# A nanobody against a KfrA DNA-binding domain

The target was a KfrA N-terminal DNA-binding domain-containing protein from Pseudomonadota: MDPPKDAVKKAIAQGQALIKSGKSKSEASQAMYALLKDEPREVTVAAFVTGASLTEKGALTYWYNCKRRAEKQVSPK

The starting binder was a nanobody of 124 residues: QVQLQQSGGGLVQAGGSLRLSCAASGRDFYLYPVGWFRQAPGKEREFVGGITGLISETTYADSVRGRFTISRDDAKATVYLQMNSLKPEDTAVYYCATTNNYQPIRPGTEPDIWGQGTQVTVSS

Predicted starting complex, target first:
Amino acid sequence: MDPPKDAVKKAIAQGQALIKSGKSKSEASQAMYALLKDEPREVTVAAFVTGASLTEKGALTYWYNCKRRAEKQVSPK
Amino acid sequence: QVQLQQSGGGLVQAGGSLRLSCAASGRDFYLYPVGWFRQAPGKEREFVGGITGLISETTYADSVRGRFTISRDDAKATVYLQMNSLKPEDTAVYYCATTNNYQPIRPGTEPDIWGQGTQVTVSS
Repeated sequence: MDPPKDAVKKAIAQGQALIKSGKSKSEASQAMYALLKDEPREVTVAAFVTGASLTEKGALTYWYNCKRRAEKQVSPK
Repeated sequence: QVQLQQSGGGLVQAGGSLRLSCAASGRDFYLYPVGWFRQAPGKEREFVGGITGLISETTYADSVRGRFTISRDDAKATVYLQMNSLKPEDTAVYYCATTNNYQPIRPGTEPDIWGQGTQVTVSS
């Protein structure tokens, strides 16, 4: 399936709901990132703009932050 | 590097319908918004409506709300403007436009990339 519109729609809706409820853009983007793990970076960054109310530059920064956070969650201990 | 090719304009009687097309080059088209603008003779260019990338959310100027519908077919990299219940005051050159970013196109947005324009003439 190209593109996977359902997963992207769900992620955007969740991000928007979190922002509306008073959560931070960081919290919204982290929740969205989990739902968009299998998507190309460009799709996730575009989704962050709409779902987390970010500028494109901000969305790219938040994508990198989410990626680094996810990599630390898999730390070798 | 993105180019927009418009088609579908023409002459139509009041109350009639037309569908304008705006075809874009590039497979990433579905990520980017498209806006429709129009300019009547002697008037400033005005926002008609816009559609976002990804989830295809639409907005419309009050003057066309309920009569015009914007849609997109991402497989064909094409955005459509369906114009119904046309009035003589809808006569204008219509432009589609897009940006180099993902932000929605709104009345104050100045898009980077424009189609060539197509004339729509509505006779009474």

The site was largely helical and hydrophobic, built from the target's Val8, Ile12, Val43, Val45, Ala46, Ala47, Val49 and Thr50, together with the charged Lys9, Glu42 and Glu56. The nanobody met it with Tyr30 and Leu31 of CDR1, Leu54 and Ile55 of CDR2, and Tyr102 and Gln103 of CDR3. Numbering runs sequentially along each chain and follows no antibody scheme.

All structures, and every judgment of stronger, weaker or unchanged binding, came from computation rather than measurement. Each design was made from, and compared with, the best one so far, called the reference. Mutations always refer to the nanobody.

## The contacts of the three loops

Ile55Phe was predicted to be harmful. The isoleucine had rested against the target's Lys9, Ile12 and Thr50, whereas the phenylalanine design could not be placed reliably on the target. A broad, rigid ring may have fitted poorly where a compact branched chain had sat.

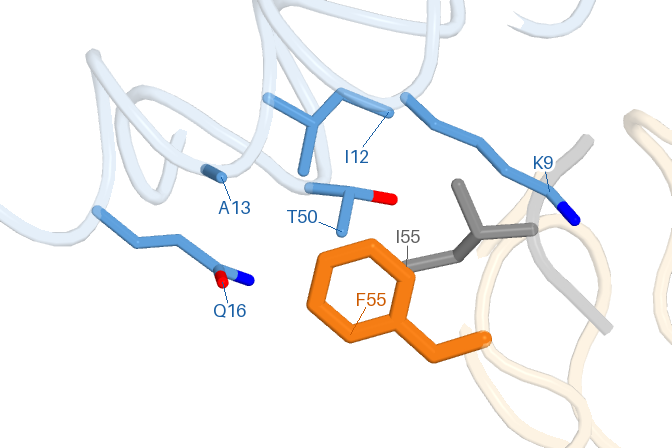
Ile55Phe near the target's Lys9, Ile12 and Thr50, with the old side chain in gray, the new one in orange and target residues in blue. Only one of the repeated predictions is pictured each time, with dashes for its possible hydrogen bonds; the text goes by what most predictions agree on, which may be fewer bonds.

Tyr102Arg was also predicted to do harm. The tyrosine had covered the target's Val45, Ala46, Val49 and Glu56, and its backbone had formed a hydrogen bond to Glu56. With arginine, no dependable complex emerged. Although an acidic partner was close by, the mostly nonpolar patch was probably a costly place for a charge.

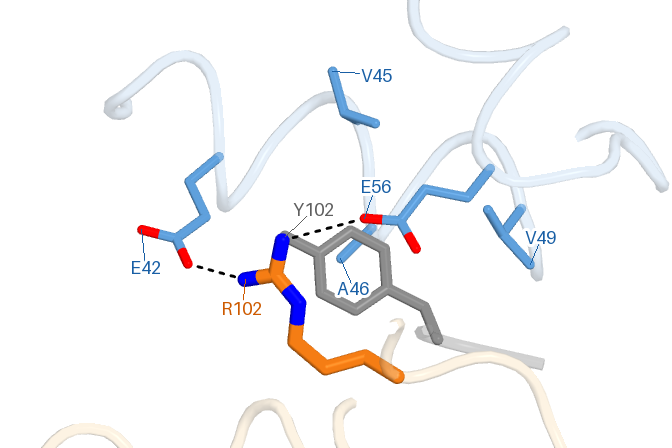
Tyr102Arg with the target's Val45, Ala46, Val49 and Glu56.

For Gln103Leu, the predicted effect was harmful. The glutamine had made a hydrogen bond to the backbone of the target's own Leu54, in a loop. Leucine has no polar group to offer there, which may be why the binding mode became uncertain.

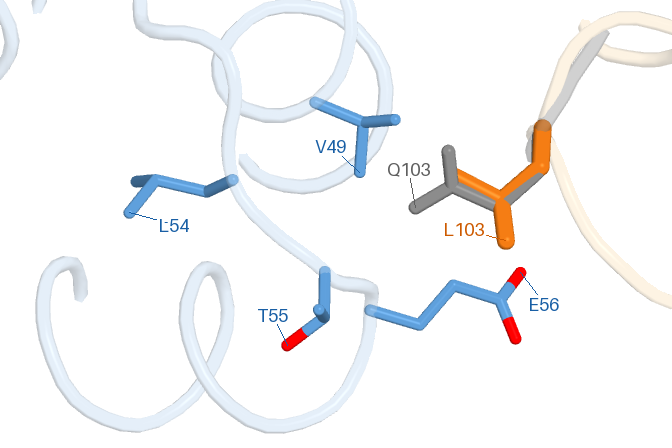
Gln103Leu beside the target's Leu54, Thr55 and Glu56.

The pair Tyr30Phe + Ile55Ala was predicted to be harmful, and it left the nanobody's position unresolved. Tyr30 had touched the target's Val43, and Ile55 had reached Lys9, Ile12 and Thr50. One mutation removed a hydroxyl and the other most of a hydrophobic side chain, but their effects could not be separated.

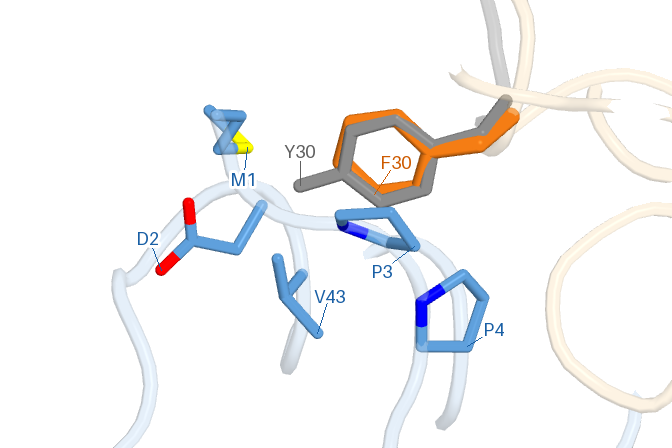
Tyr30Phe, one of the two mutations, near the target's Pro3, Pro4 and Val43.

Tyr30Trp + Leu54Ile was predicted to be helpful, and this design became the reference. The tryptophan kept the contact with the target's Val43 and extended to Pro3 and Pro4 near the N-terminus. Proline rings are good partners for a broad aromatic face. Ile54 held on to the target's Val8, Ile12 and Ala46 but gave up Ala47. This comparison alone could not apportion the credit.

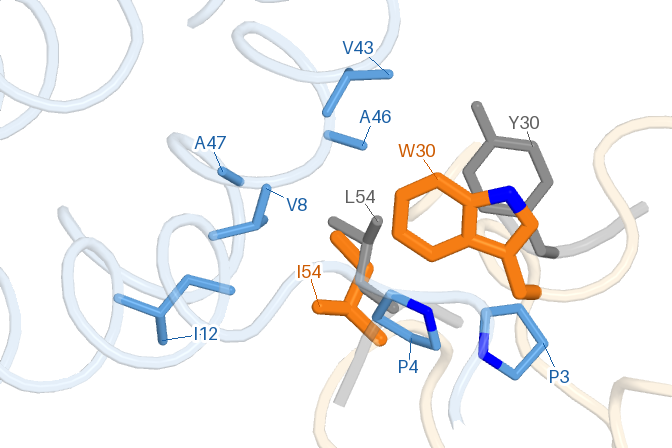
Tyr30Trp + Leu54Ile among the target's Pro3, Pro4, Val8, Ile12, Val43 and Ala46.

Tyr102Phe was predicted to be harmless, with no clear gain, so the reference stayed. The ring still lay against the target's Val45, Ala46 and Glu56, traded Val49 for Glu42, and kept its backbone hydrogen bond. The tyrosine hydroxyl therefore seemed to contribute little.

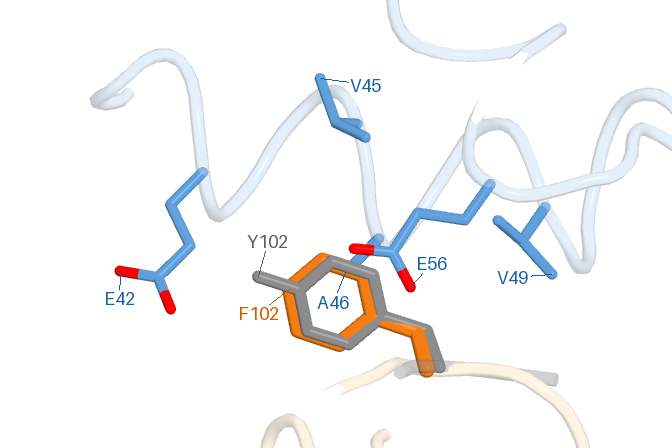
Tyr102Phe with the target's Glu42, Val45, Ala46, Val49 and Glu56.

The prediction for Leu31Phe was strongly harmful. In the reference, the leucine lay against the target's Glu42; with phenylalanine, the complex had no well-defined arrangement. The lone contact hardly explained so large an effect, though the ring may have been too bulky beside the helix.

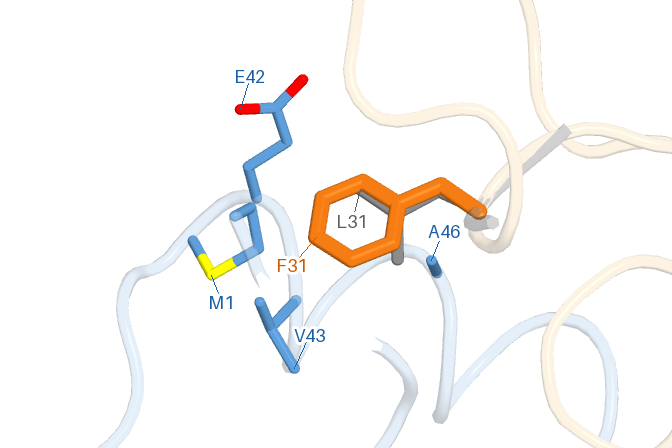
Leu31Phe next to the target's Glu42, Val43 and Ala46.

Together, Trp30Phe + Gln103Leu were predicted to be very harmful. Trp30 had spanned the target's Pro3, Pro4 and Val43, while Gln103 in this reference touched Thr55 and hydrogen-bonded to the backbone of Glu56. No trustworthy placement remained. Gln103Leu had already been unfavorable alone, so the cost of the smaller ring at position 30 was unknown.

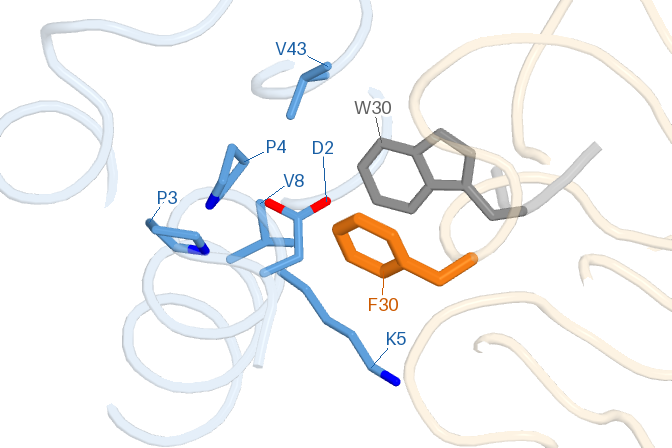
Trp30Phe, one of the two mutations, near the target's Pro3, Pro4 and Val43.

## The patch around the target's Val8 and Ile12

Ile54Val was predicted to be harmful. Shorter by one carbon, valine still touched the target's Val8 and Ile12 but no longer reached Ala46. The nanobody's framework residue Asp74 gained a salt bridge with the target's Lys5, yet that did not compensate. Contact with both helical stretches appeared to matter.

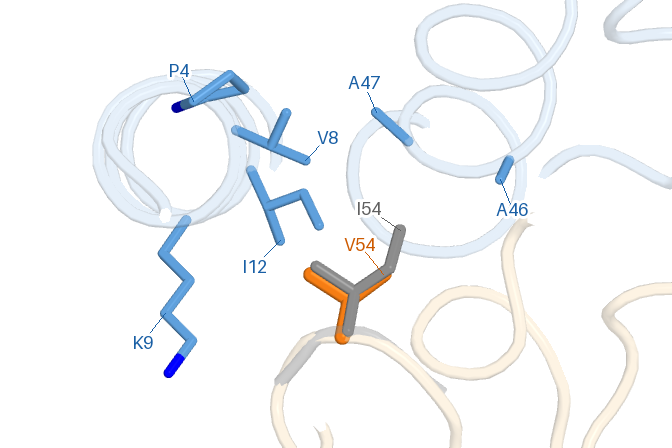
Ile54Val with the target's Val8, Ile12 and Ala46.

At the same position, Ile54Lys was predicted to be severely harmful, and the design found no convincing fit. The target's Val8, Ile12 and Ala46, which had surrounded the isoleucine, offer nothing to stabilize a charged amine. The nearby Lys5 and Lys9 of the target may have added repulsion.

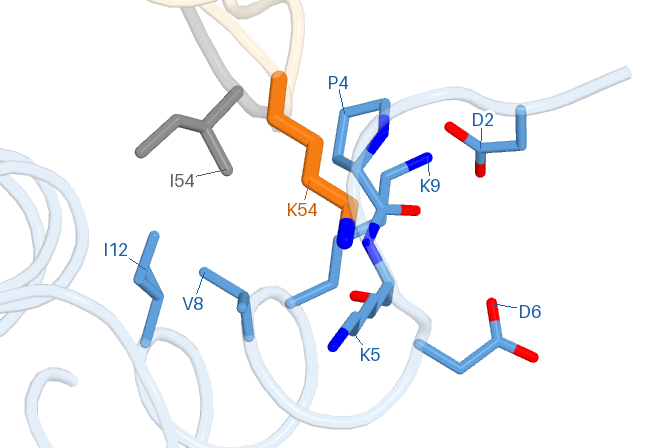
Ile54Lys, overlaid on the earlier design's pose, near the target's Lys5, Val8, Lys9 and Ile12.

## The surface around the target's Glu42

Leu31Asp was predicted to do great harm. The leucine had leaned on the target's Glu42, so the mutation replaced a nonpolar neighbor of that glutamate with a second negative charge. Repulsion and lost packing could both explain why the complex was no longer modelled with confidence.

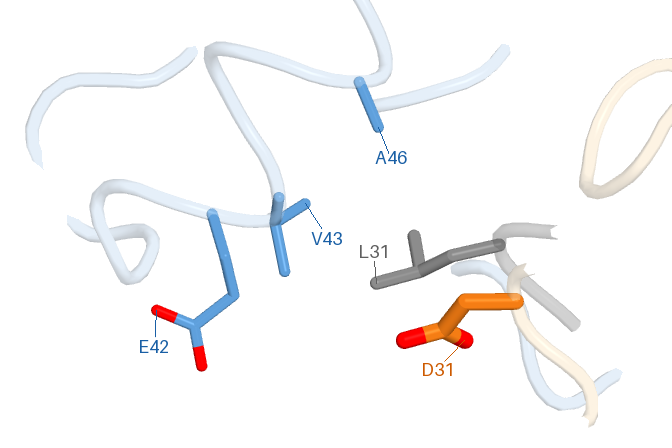
Leu31Asp, overlaid on the earlier design's pose, beside the target's Glu42, Val43 and Ala46.

Asp28Arg was predicted to be helpful and was carried forward in a new reference. The aspartate had sat close to the like charge of the target's Glu42. Arginine formed a salt bridge with that residue and laid its long side chain against Pro40 and Val43, so the likely benefit was a repulsion turned into an attraction. Other nanobody residues gained contacts too: Trp30 reached the target's Val8, Tyr32 hydrogen-bonded to Glu42, and Asp74 paired with Lys5.

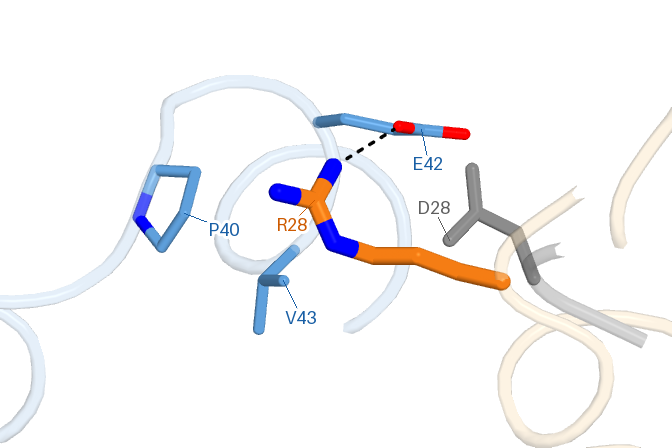
Asp28Arg with the target's Pro40, Glu42 and Val43.

Combining Leu31Tyr + Ile54Leu was predicted to be highly harmful. In the new reference, Leu31 fitted against the target's Glu42, Val43 and Ala46, and Ile54 against Val8, Ile12 and Ala46. The double mutant could not be positioned with any certainty. Tyrosine recalled the bulk of the earlier phenylalanine at position 31, but either mutation might have been responsible.

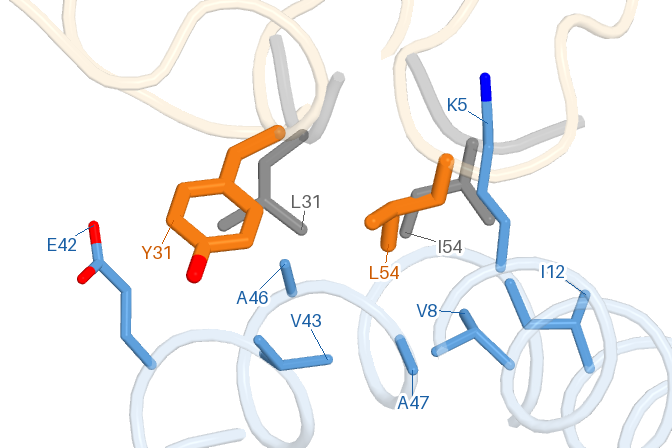
Leu31Tyr + Ile54Leu among the target's Val8, Ile12, Glu42, Val43 and Ala46.

Leu31Ile was predicted to be harmless but no improvement, and the leucine was retained. Isoleucine kept the contacts with the target's Glu42 and Ala46 while losing Val43. The position apparently tolerated different branching when size and aliphatic character were preserved.

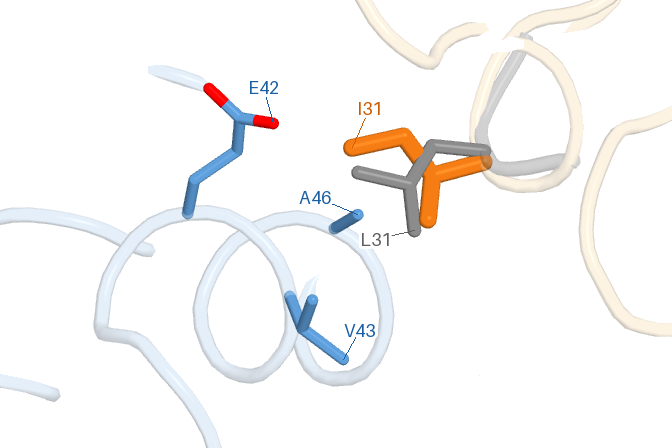
Leu31Ile beside the target's Glu42, Val43 and Ala46.

## The rim and center of the interface

Ser56His was likewise predicted to be harmless, leaving the reference unchanged. The serine had only grazed the target's Lys5, and histidine found no lasting partner. Elsewhere, the nanobody's Asp74 exchanged its salt bridge with the target's Lys5 for contact with Pro4, Arg28 lost Val43, and Trp30 lost Val8. These contacts seemed able to shift at little overall cost.

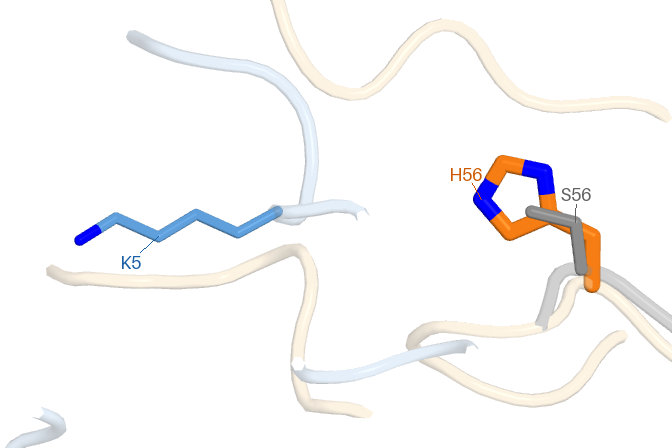
Ser56His near the target's Lys5.

With Arg28Pro, the prediction was harmful. Proline only brushed the target's Glu42, giving up the salt bridge and the packing against Pro40 and Val43. The contacts that the nanobody's Trp30, Tyr32 and Asp74 had gained with the arginine disappeared too. This suggested that arginine had contributed interactions of its own beyond removing an acid, although proline may also have altered the loop.

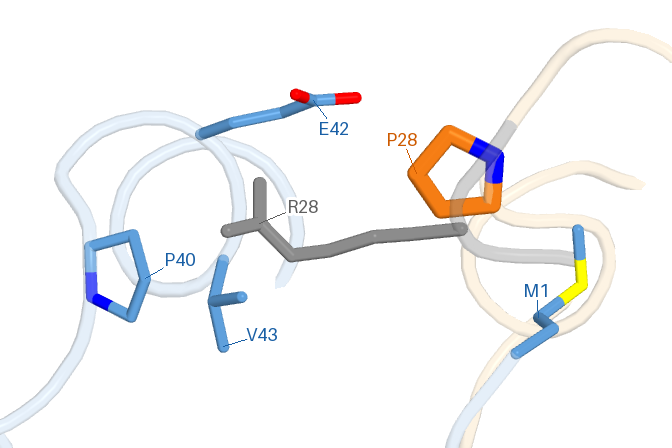
Arg28Pro with the target's Pro40, Glu42 and Val43.

Leu31His was predicted to be very harmful. Where leucine had nestled against the target's Glu42, Val43 and Ala46, histidine yielded no reliable binding mode. Its flat, polar ring could in principle hydrogen-bond to a glutamate, but the results at this position pointed to a need for a medium-sized aliphatic group.

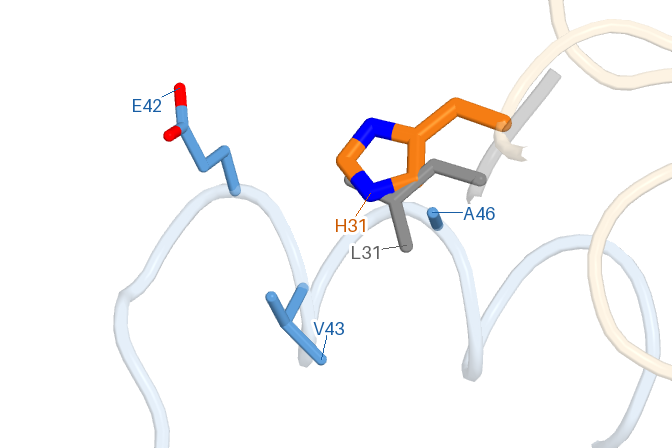
Leu31His next to the target's Glu42, Val43 and Ala46.

On its own, Ile54Leu was predicted to be strongly harmful. Restoring the starting residue kept contact with the target's Ile12 and Ala46 but swapped Val8 for Ala47. CDR1 also loosened: Arg28 lost the target's Val43, Trp30 lost Val8, and Leu31 lost Ala46. Leucine had reached Val8 in the starting design, so its fit probably depended on its neighbors. Alongside Trp30 and Arg28, isoleucine's shape was clearly preferred, and this mutation might have sufficed to explain the result of Leu31Tyr + Ile54Leu.

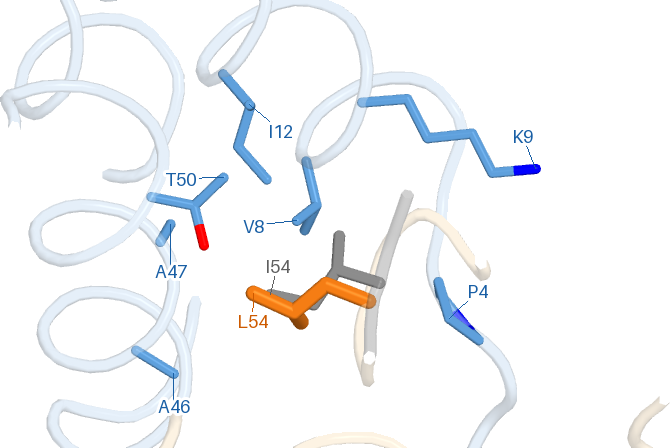
Ile54Leu with the target's Val8, Ile12, Ala46 and Ala47.

Tyr102Pro was predicted to be helpful, making this design the reference. Proline packed against the target's Ala46, Val49 and Glu56, as tyrosine had, but lacked the backbone hydrogen bond to Glu56. The neighboring Gln103 gained contacts with the target's Val49 and Thr55 and a hydrogen bond to the Glu56 backbone, while Arg28 lost Val43. The small, rigid ring may have shaped CDR3 so that the glutamine sat closer, while still covering the nonpolar patch.

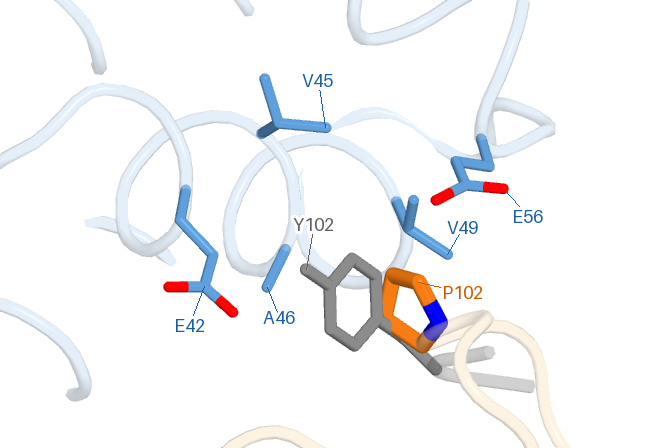
Tyr102Pro with the target's Ala46, Val49 and Glu56.

## The whole interface

The best design overall carried Asp28Arg + Tyr30Trp + Leu54Ile + Tyr102Pro. It was predicted to bind far better than the starting nanobody, with a confidently modelled interface.

Its sequence was: QVQLQQSGGGLVQAGGSLRLSCAASGRRFWLYPVGWFRQAPGKEREFVGGITGIISETTYADSVRGRFTISRDDAKATVYLQMNSLKPEDTAVYYCATTNNPQPIRPGTEPDIWGQGTQVTVSS

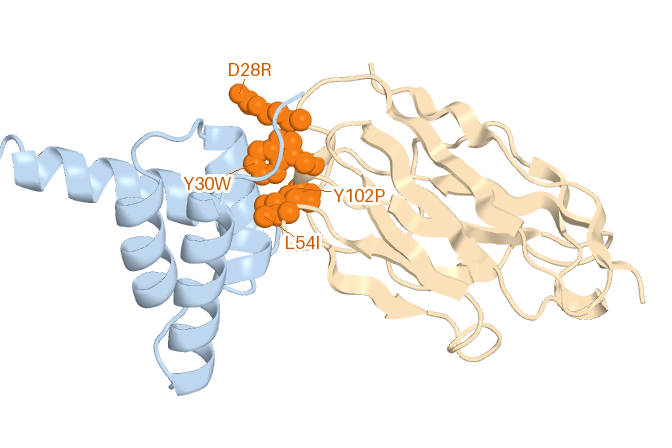
The final complex, with the target in pale blue, the nanobody in pale orange and the side chains that differ from the start as orange spheres.

The predictions favored a closely fitted aliphatic center. Isoleucine at nanobody position 54 joined the target's Val8 and Ile12 to Ala46, Ile55 covered Ile12 and Thr50, and leucine or isoleucine at position 31 lay against Glu42 and Ala46. In CDR3, they favored an uncharged ring at 102, preferably proline, over the target's Ala46 and Val49, and glutamine at 103 to hydrogen-bond with the target's backbone.

In CDR1, they favored arginine at 28 to pair with the target's Glu42, which also accepted a hydrogen bond from the nanobody's Tyr32. Tryptophan at 30, never tested as a single mutation, covered the target's Pro3, Pro4, Val8 and Val43 and hydrogen-bonded to the backbone of Asp2. Position 56 appeared to matter little.

The predictions argued against acidic residues beside the target's Glu42, positive charges at nanobody positions 54 and 102, aromatic rings at 31 and 55, proline at 28 and leucine at 103. At position 54, even valine and leucine were poor substitutes for isoleucine, so shape appeared to count as well as hydrophobicity.